Biochemist: The target is a DUF6878 domain-containing protein from Sphingomonadales: MVRPTPSLEELPMVDMSQALADFERARAESRVRVTTKIDRLKHAVLAPLRELGITSVEIAFDGYGDSGAVERIFSYDAENQESELPEEAVVLLEGDDTARETSLRSALEELTYAALELHHPGWENNDGAGGALEIDVAQGSFMLDCKLRYTAYDDHYDEL

The starting design is a 64-residue minibinder: PPRERPSPENFDTSGIPPAVAEQVVEIMNELGAERDMDNSELFSRISEFLDFVRGIYEELRRRQ

Where do they meet?

Structural biologist: Mainly along the target's helical stretch from M16 to R27 and the loop before it. The binder's second helix sets F49 and F52 against target F23 and its neighbors, while binder Y57 lies on target L11 and V14. The structures are models, so every effect on binding is a prediction, not a measurement.

Biochemist: Are the binder mutations N10Q, L31I, D38F and E48S together a gain or a loss?

Structural biologist: A predicted gain, and this becomes the parent sequence. I31 packs on target L20 and F38 on target L148 and Y150, where their predecessors made only glancing contacts. S48 stays on target F23 but gives up the salt bridge to R27, and Q10 has no steady contact. New hydrophobic packing may outweigh the losses, though no mutation is isolated.

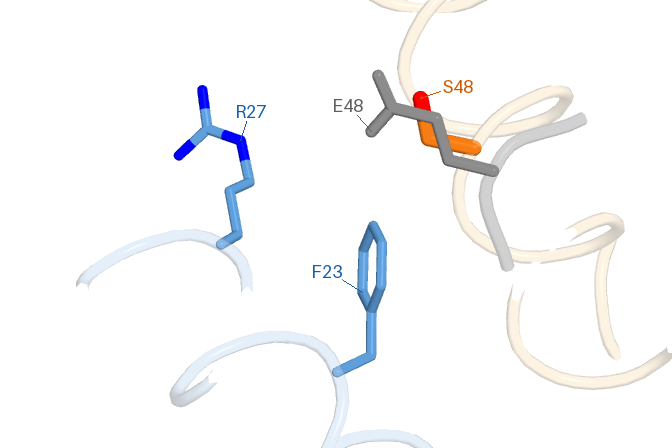
E48S beside target F23 and R27, with the old side chain gray, the new one orange and target residues blue. Dashes in these pictures mark polar contacts in a single prediction; some don't hold up in repeat predictions, and the text doesn't count them.

Biochemist: Do Y57V and L60D improve binding?

Structural biologist: No, predicted binding is far worse, with no reliable pose. In the parent, Y57 packs on target L11 and V14 and hydrogen-bonds to the backbone of P12 and V14, while L60 rests on P12. Valine cannot supply those bonds, and aspartate probably suits this nonpolar loop poorly.

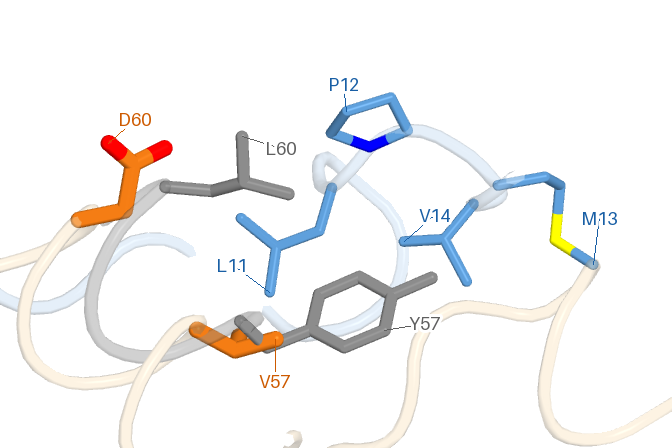
Y57V and L60D overlaid on the parent's pose, near target L11, P12, M13 and V14.

Biochemist: Is the design with V24Y and F52Y stronger than the parent?

Structural biologist: No, weaker in the prediction. Y24 packs on target M16, which valine only grazed, but Y52 trades target D22 for A19 while keeping F23, and binder I31 loses L20. The larger side chains may disturb the fit.

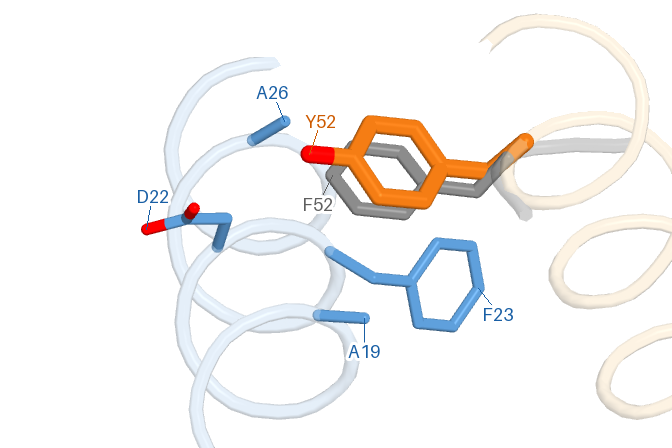
F52Y with target A19, D22, F23 and A26.

Biochemist: Do G15L and L60E hold the target more firmly?

Structural biologist: No, far less firmly by prediction, and the binder cannot be placed with confidence. G15 only brushed target L8, and L60 lay on P12. Losing a flexible loop glycine or putting an acid by that proline could be responsible.

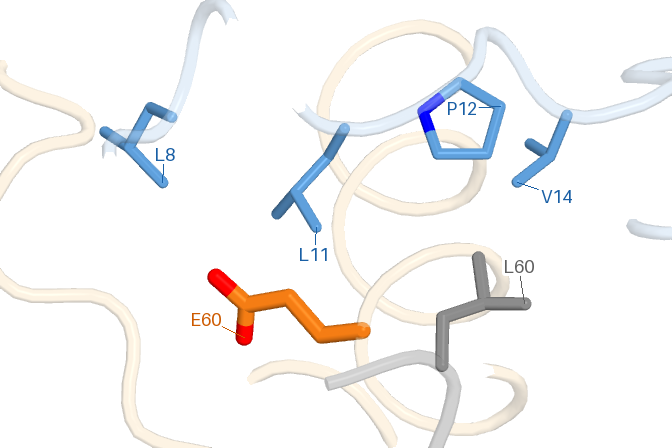
L60E overlaid on the parent's pose, near target L8, L11, P12 and V14.

Biochemist: Gain, loss or neutral for V20T, Q23R, S40I and E41N?

Structural biologist: A computed loss. The more polar T20 loosens valine's contact with target M13, while R23 stays on M16. I40 picks up target L148 as binder F38 loses it, and N41 remains peripheral. New contacts elsewhere apparently do not compensate.

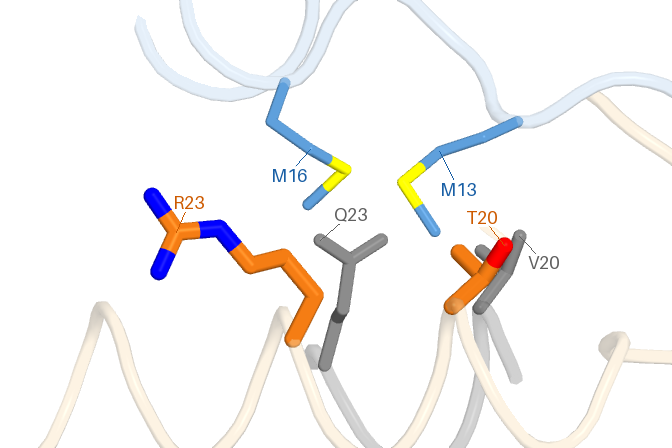
Q23R and V20T with target M13 and M16.

Biochemist: Are P17I, V20I, F38Y and L60E harmful or helpful?

Structural biologist: Very harmful, the models suggest, leaving no trustworthy pose. In the parent, these positions lie by target L8, M13, the L148 and Y150 pair, and P12, respectively. An acid at 60 is again a suspect, but it never appears alone.

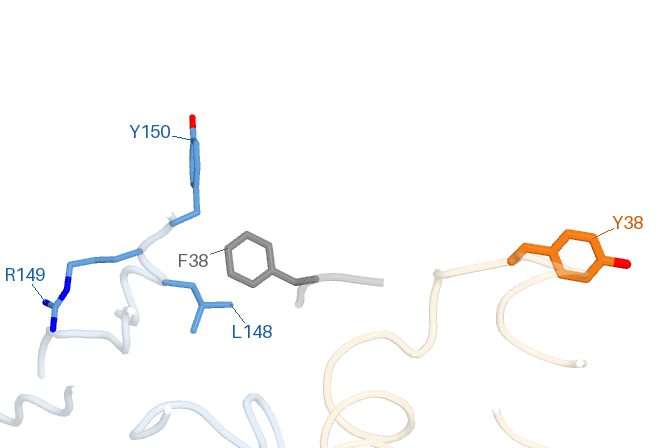
F38Y overlaid on the parent's pose, near target L148, R149 and Y150.

Biochemist: Are F49V and F52H a gain or a loss?

Structural biologist: A large predicted loss, with no settled binding position. F49 covered target M16, A19, L20 and F23, and F52 covered D22 and F23. A small valine and a polar histidine probably leave that hydrophobic face poorly filled.

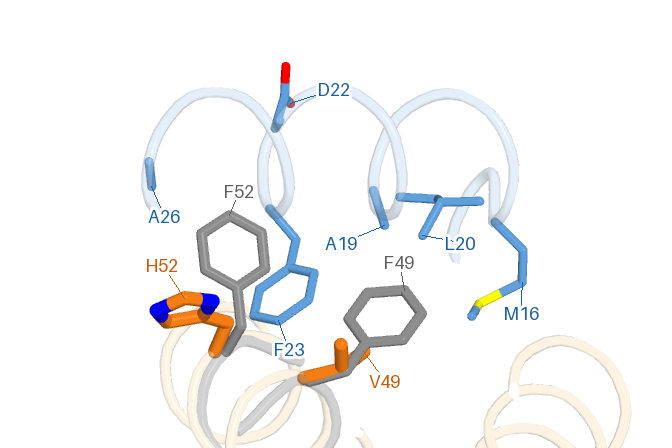
F49V and F52H overlaid on the parent's pose, near target M16, A19, L20, D22, F23 and A26.

Biochemist: Do E41N and Y57A make it bind better?

Structural biologist: No, it is expected to bind far worse, and its placement is uncertain. E41 only skimmed target R27 and P121, so the likelier cause is losing Y57's packing and backbone hydrogen bonds on the target loop.

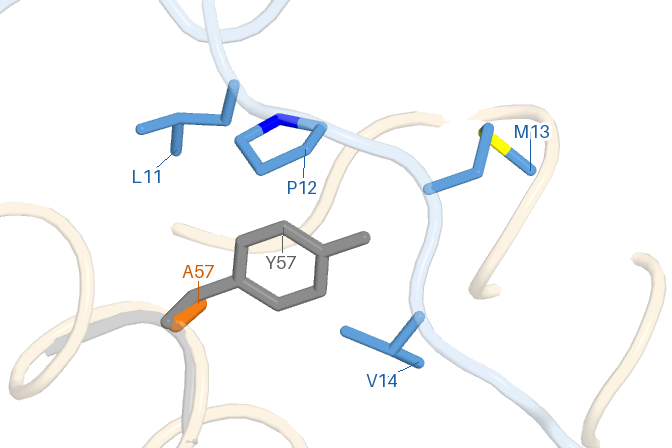
Y57A overlaid on the parent's pose, near target L11, P12, M13 and V14.

Biochemist: Is the design with E4Q and V24A a stronger binder?

Structural biologist: Yes, stronger as modeled, and it is the new parent. Position 4 has no steady contact before or after, and A24 grazes target M16 as valine did, so local contacts explain little. Elsewhere, binder P2 gains target Y150, and binder R45 packs on F23 and R27.

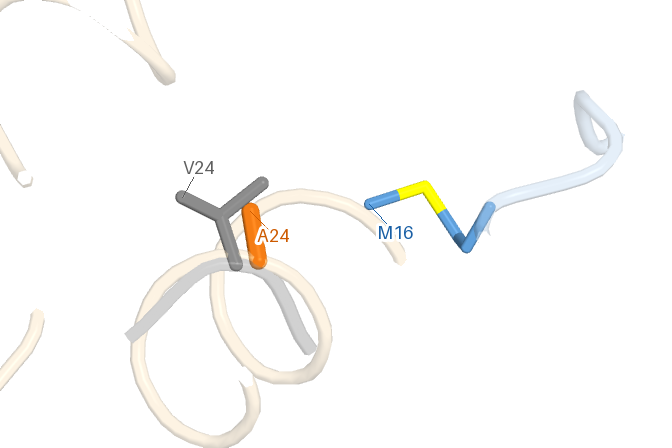
V24A with target M16.

Biochemist: Do I27M and R61K leave the target more firmly bound?

Structural biologist: No, about as firmly in the prediction, so the parent stays. M27 packs on target M16 and L20 as isoleucine did, and K61 takes over from arginine on L11. Similar chemistry seems to do the same job.

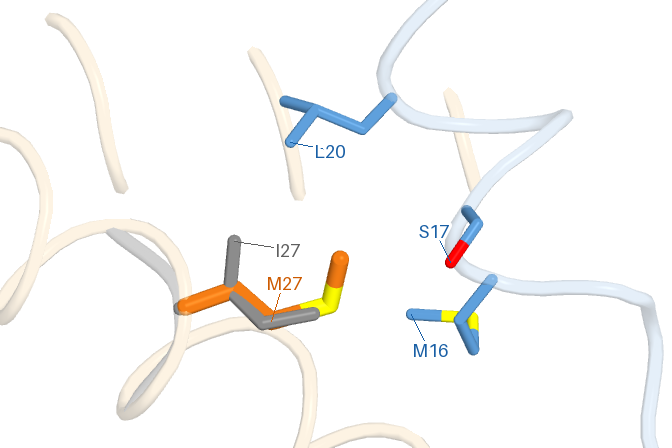
I27M with target M16, S17 and L20.

Biochemist: How would you label A19L, R35K, E41Q and S48I?

Structural biologist: A large computed loss. L19 gains packing on target M13, I48 adds P121 to F23, and position 35 still has no steady contact. But Q41 loses the salt bridge to target R27 and the packing on P121 that E41 has in this parent. Binder P1 and P2 also leave Y150, and F38 leaves L148. Those losses may outweigh the additions.

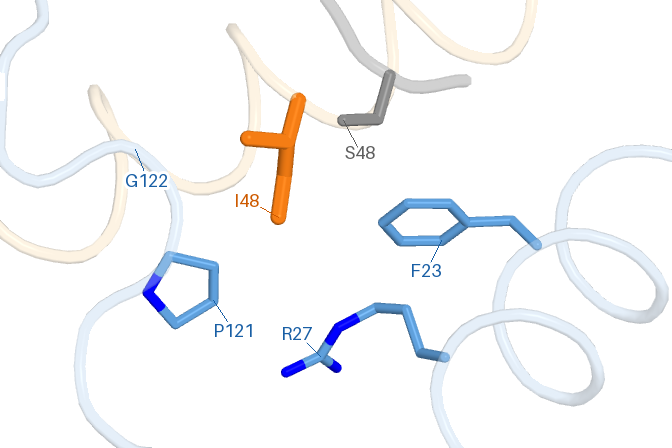
S48I with target F23, R27, P121 and G122.

Biochemist: Is F38Q alone harmful or helpful?

Structural biologist: Harmful, according to the model. Phenylalanine packed on target L148 and Y150, whereas glutamine only brushes L148, although binder M28 gains F23. A polar amide may be a poor match for this spot.

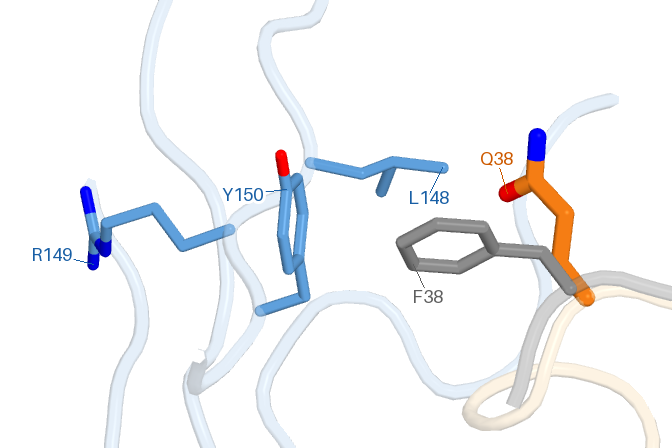
F38Q with target L148, R149 and Y150.

Biochemist: Are I16F, S44N, F49D and V53W a gain or a loss?

Structural biologist: A large predicted loss, without a dependable pose. I16 and V53 had light contacts with target L8 and M16, and S44 packed on P121. F49D is the chief suspect, since it would put a charge against the target's hydrophobic helix face, though the bulky tryptophan could also crowd it.

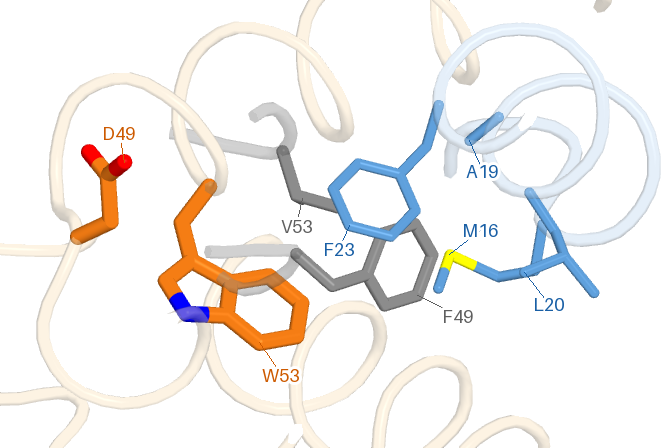
F49D and V53W overlaid on the parent's pose, near target M16, A19, L20 and F23.

Biochemist: Does F49A by itself improve binding?

Structural biologist: No, modeled binding is far worse. Alanine keeps target F23 but loses M16, A19 and L20, and binder V53 picking up M16 does not make up for it. This isolates F49 and suggests that its large nonpolar ring anchors the interface.

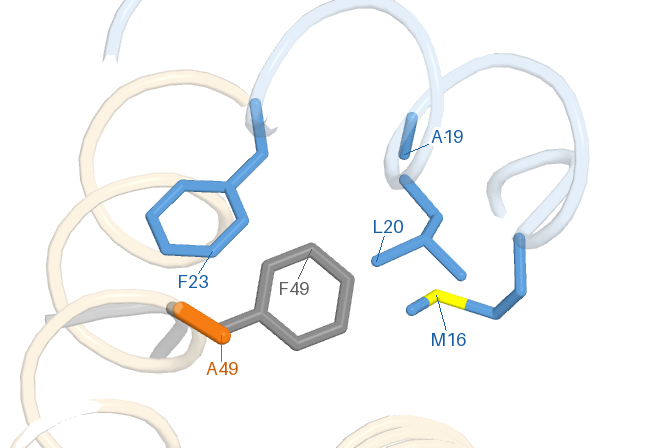
F49A with target M16, A19, L20 and F23.

Biochemist: Is the design with P17R, I31V, S44V and L60A stronger?

Structural biologist: No, it is predicted to be roughly equivalent, and the parent stays. R17 and A60 only skim the target loop, like their predecessors. V44 keeps target P121, and V31 loses L20. Binder V20 gains V14, while Y57 loses its bond to P12. Position 60 evidently can do without leucine here.

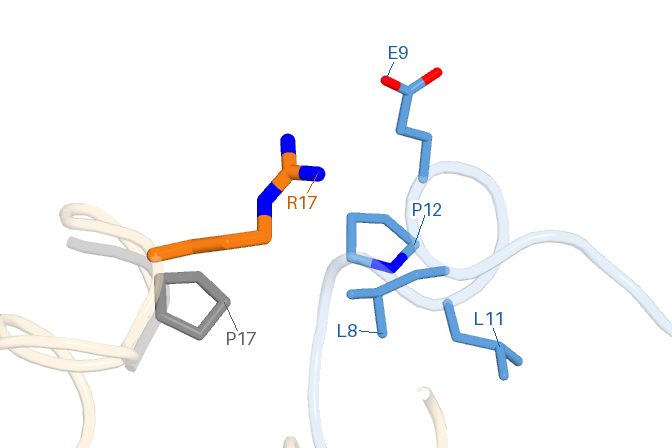
P17R with target L8, E9, L11 and P12.

Biochemist: Does F38V hold the target more firmly?

Structural biologist: Yes, more firmly by prediction, making it the parent. Valine gives up the ring's packing on target L148 and Y150 and merely grazes L148, while binder M28 gains F23. Glutamine showed those same changes and fared worse, so they do not explain the gain. A compact nonpolar side chain may simply suit this binder loop.

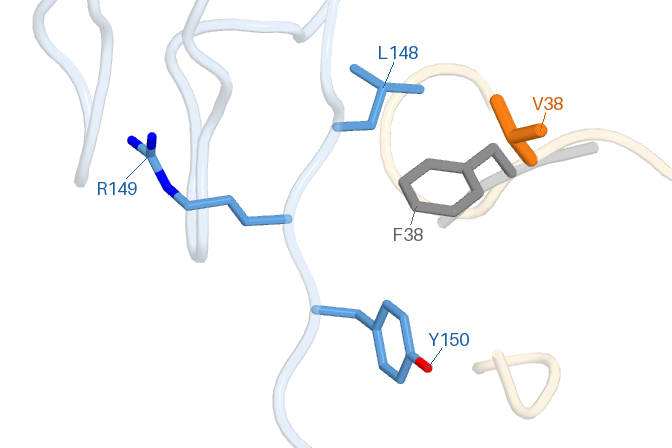
F38V with target L148, R149 and Y150.

Biochemist: Gain, loss or neutral for P1M, S40E, F43D and R45L?

Structural biologist: A large modeled loss. E40 now packs on target G122 and D43 hydrogen-bonds to N126, but M1 loses proline's contact with Y150. L45 keeps target F23 and R27 without arginine's salt bridge to E24. Binder R35 picks up E24, while binder E41 loses its bridge to R27. The rearranged charges may contribute.

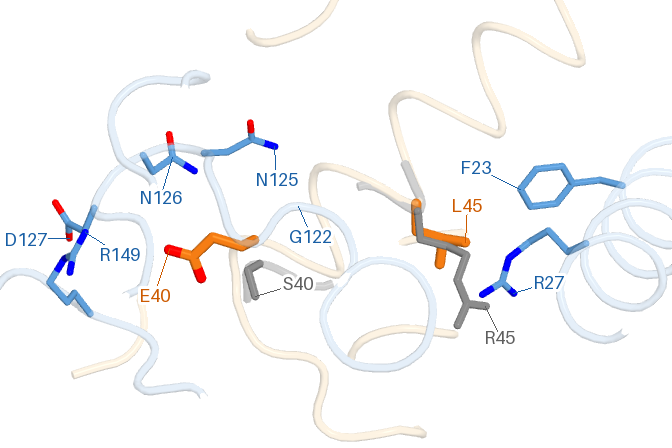
R45L and S40E with target F23, R27, G122, N125, N126, D127 and R149.

Biochemist: Which design is best overall?

Structural biologist: The one carrying E4Q, N10Q, V24A, L31I, D38V and E48S. It has a confidently modeled interface and is predicted to bind far better than the start: PPRQRPSPEQFDTSGIPPAVAEQAVEIMNEIGAERDMVNSELFSRISSFLDFVRGIYEELRRRQ

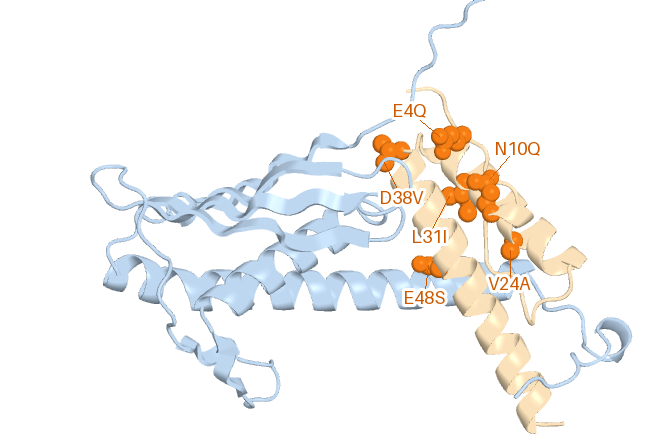
The final complex, with the target pale blue, the binder pale orange and side chains that differ from the start as orange spheres.

Biochemist: What does this target want from a binder?

Structural biologist: The predictions favor hydrophobic cover for target M16, A19, L20 and F23, above all from binder F49, supported by F52, I27, M28 and I31. They favor Y57 for packing and backbone hydrogen bonds on the target's L11 to V14 loop. At the edge, the best design pairs binder E41 with target R27 and binder R45 with target E24. At binder 38, valine beats phenylalanine, which beats glutamine.

The clearest thing to avoid is shrinking F49. Replacing Y57, putting an acid at 60 and disrupting the salt bridges also look unfavorable, though those changes always come with other mutations.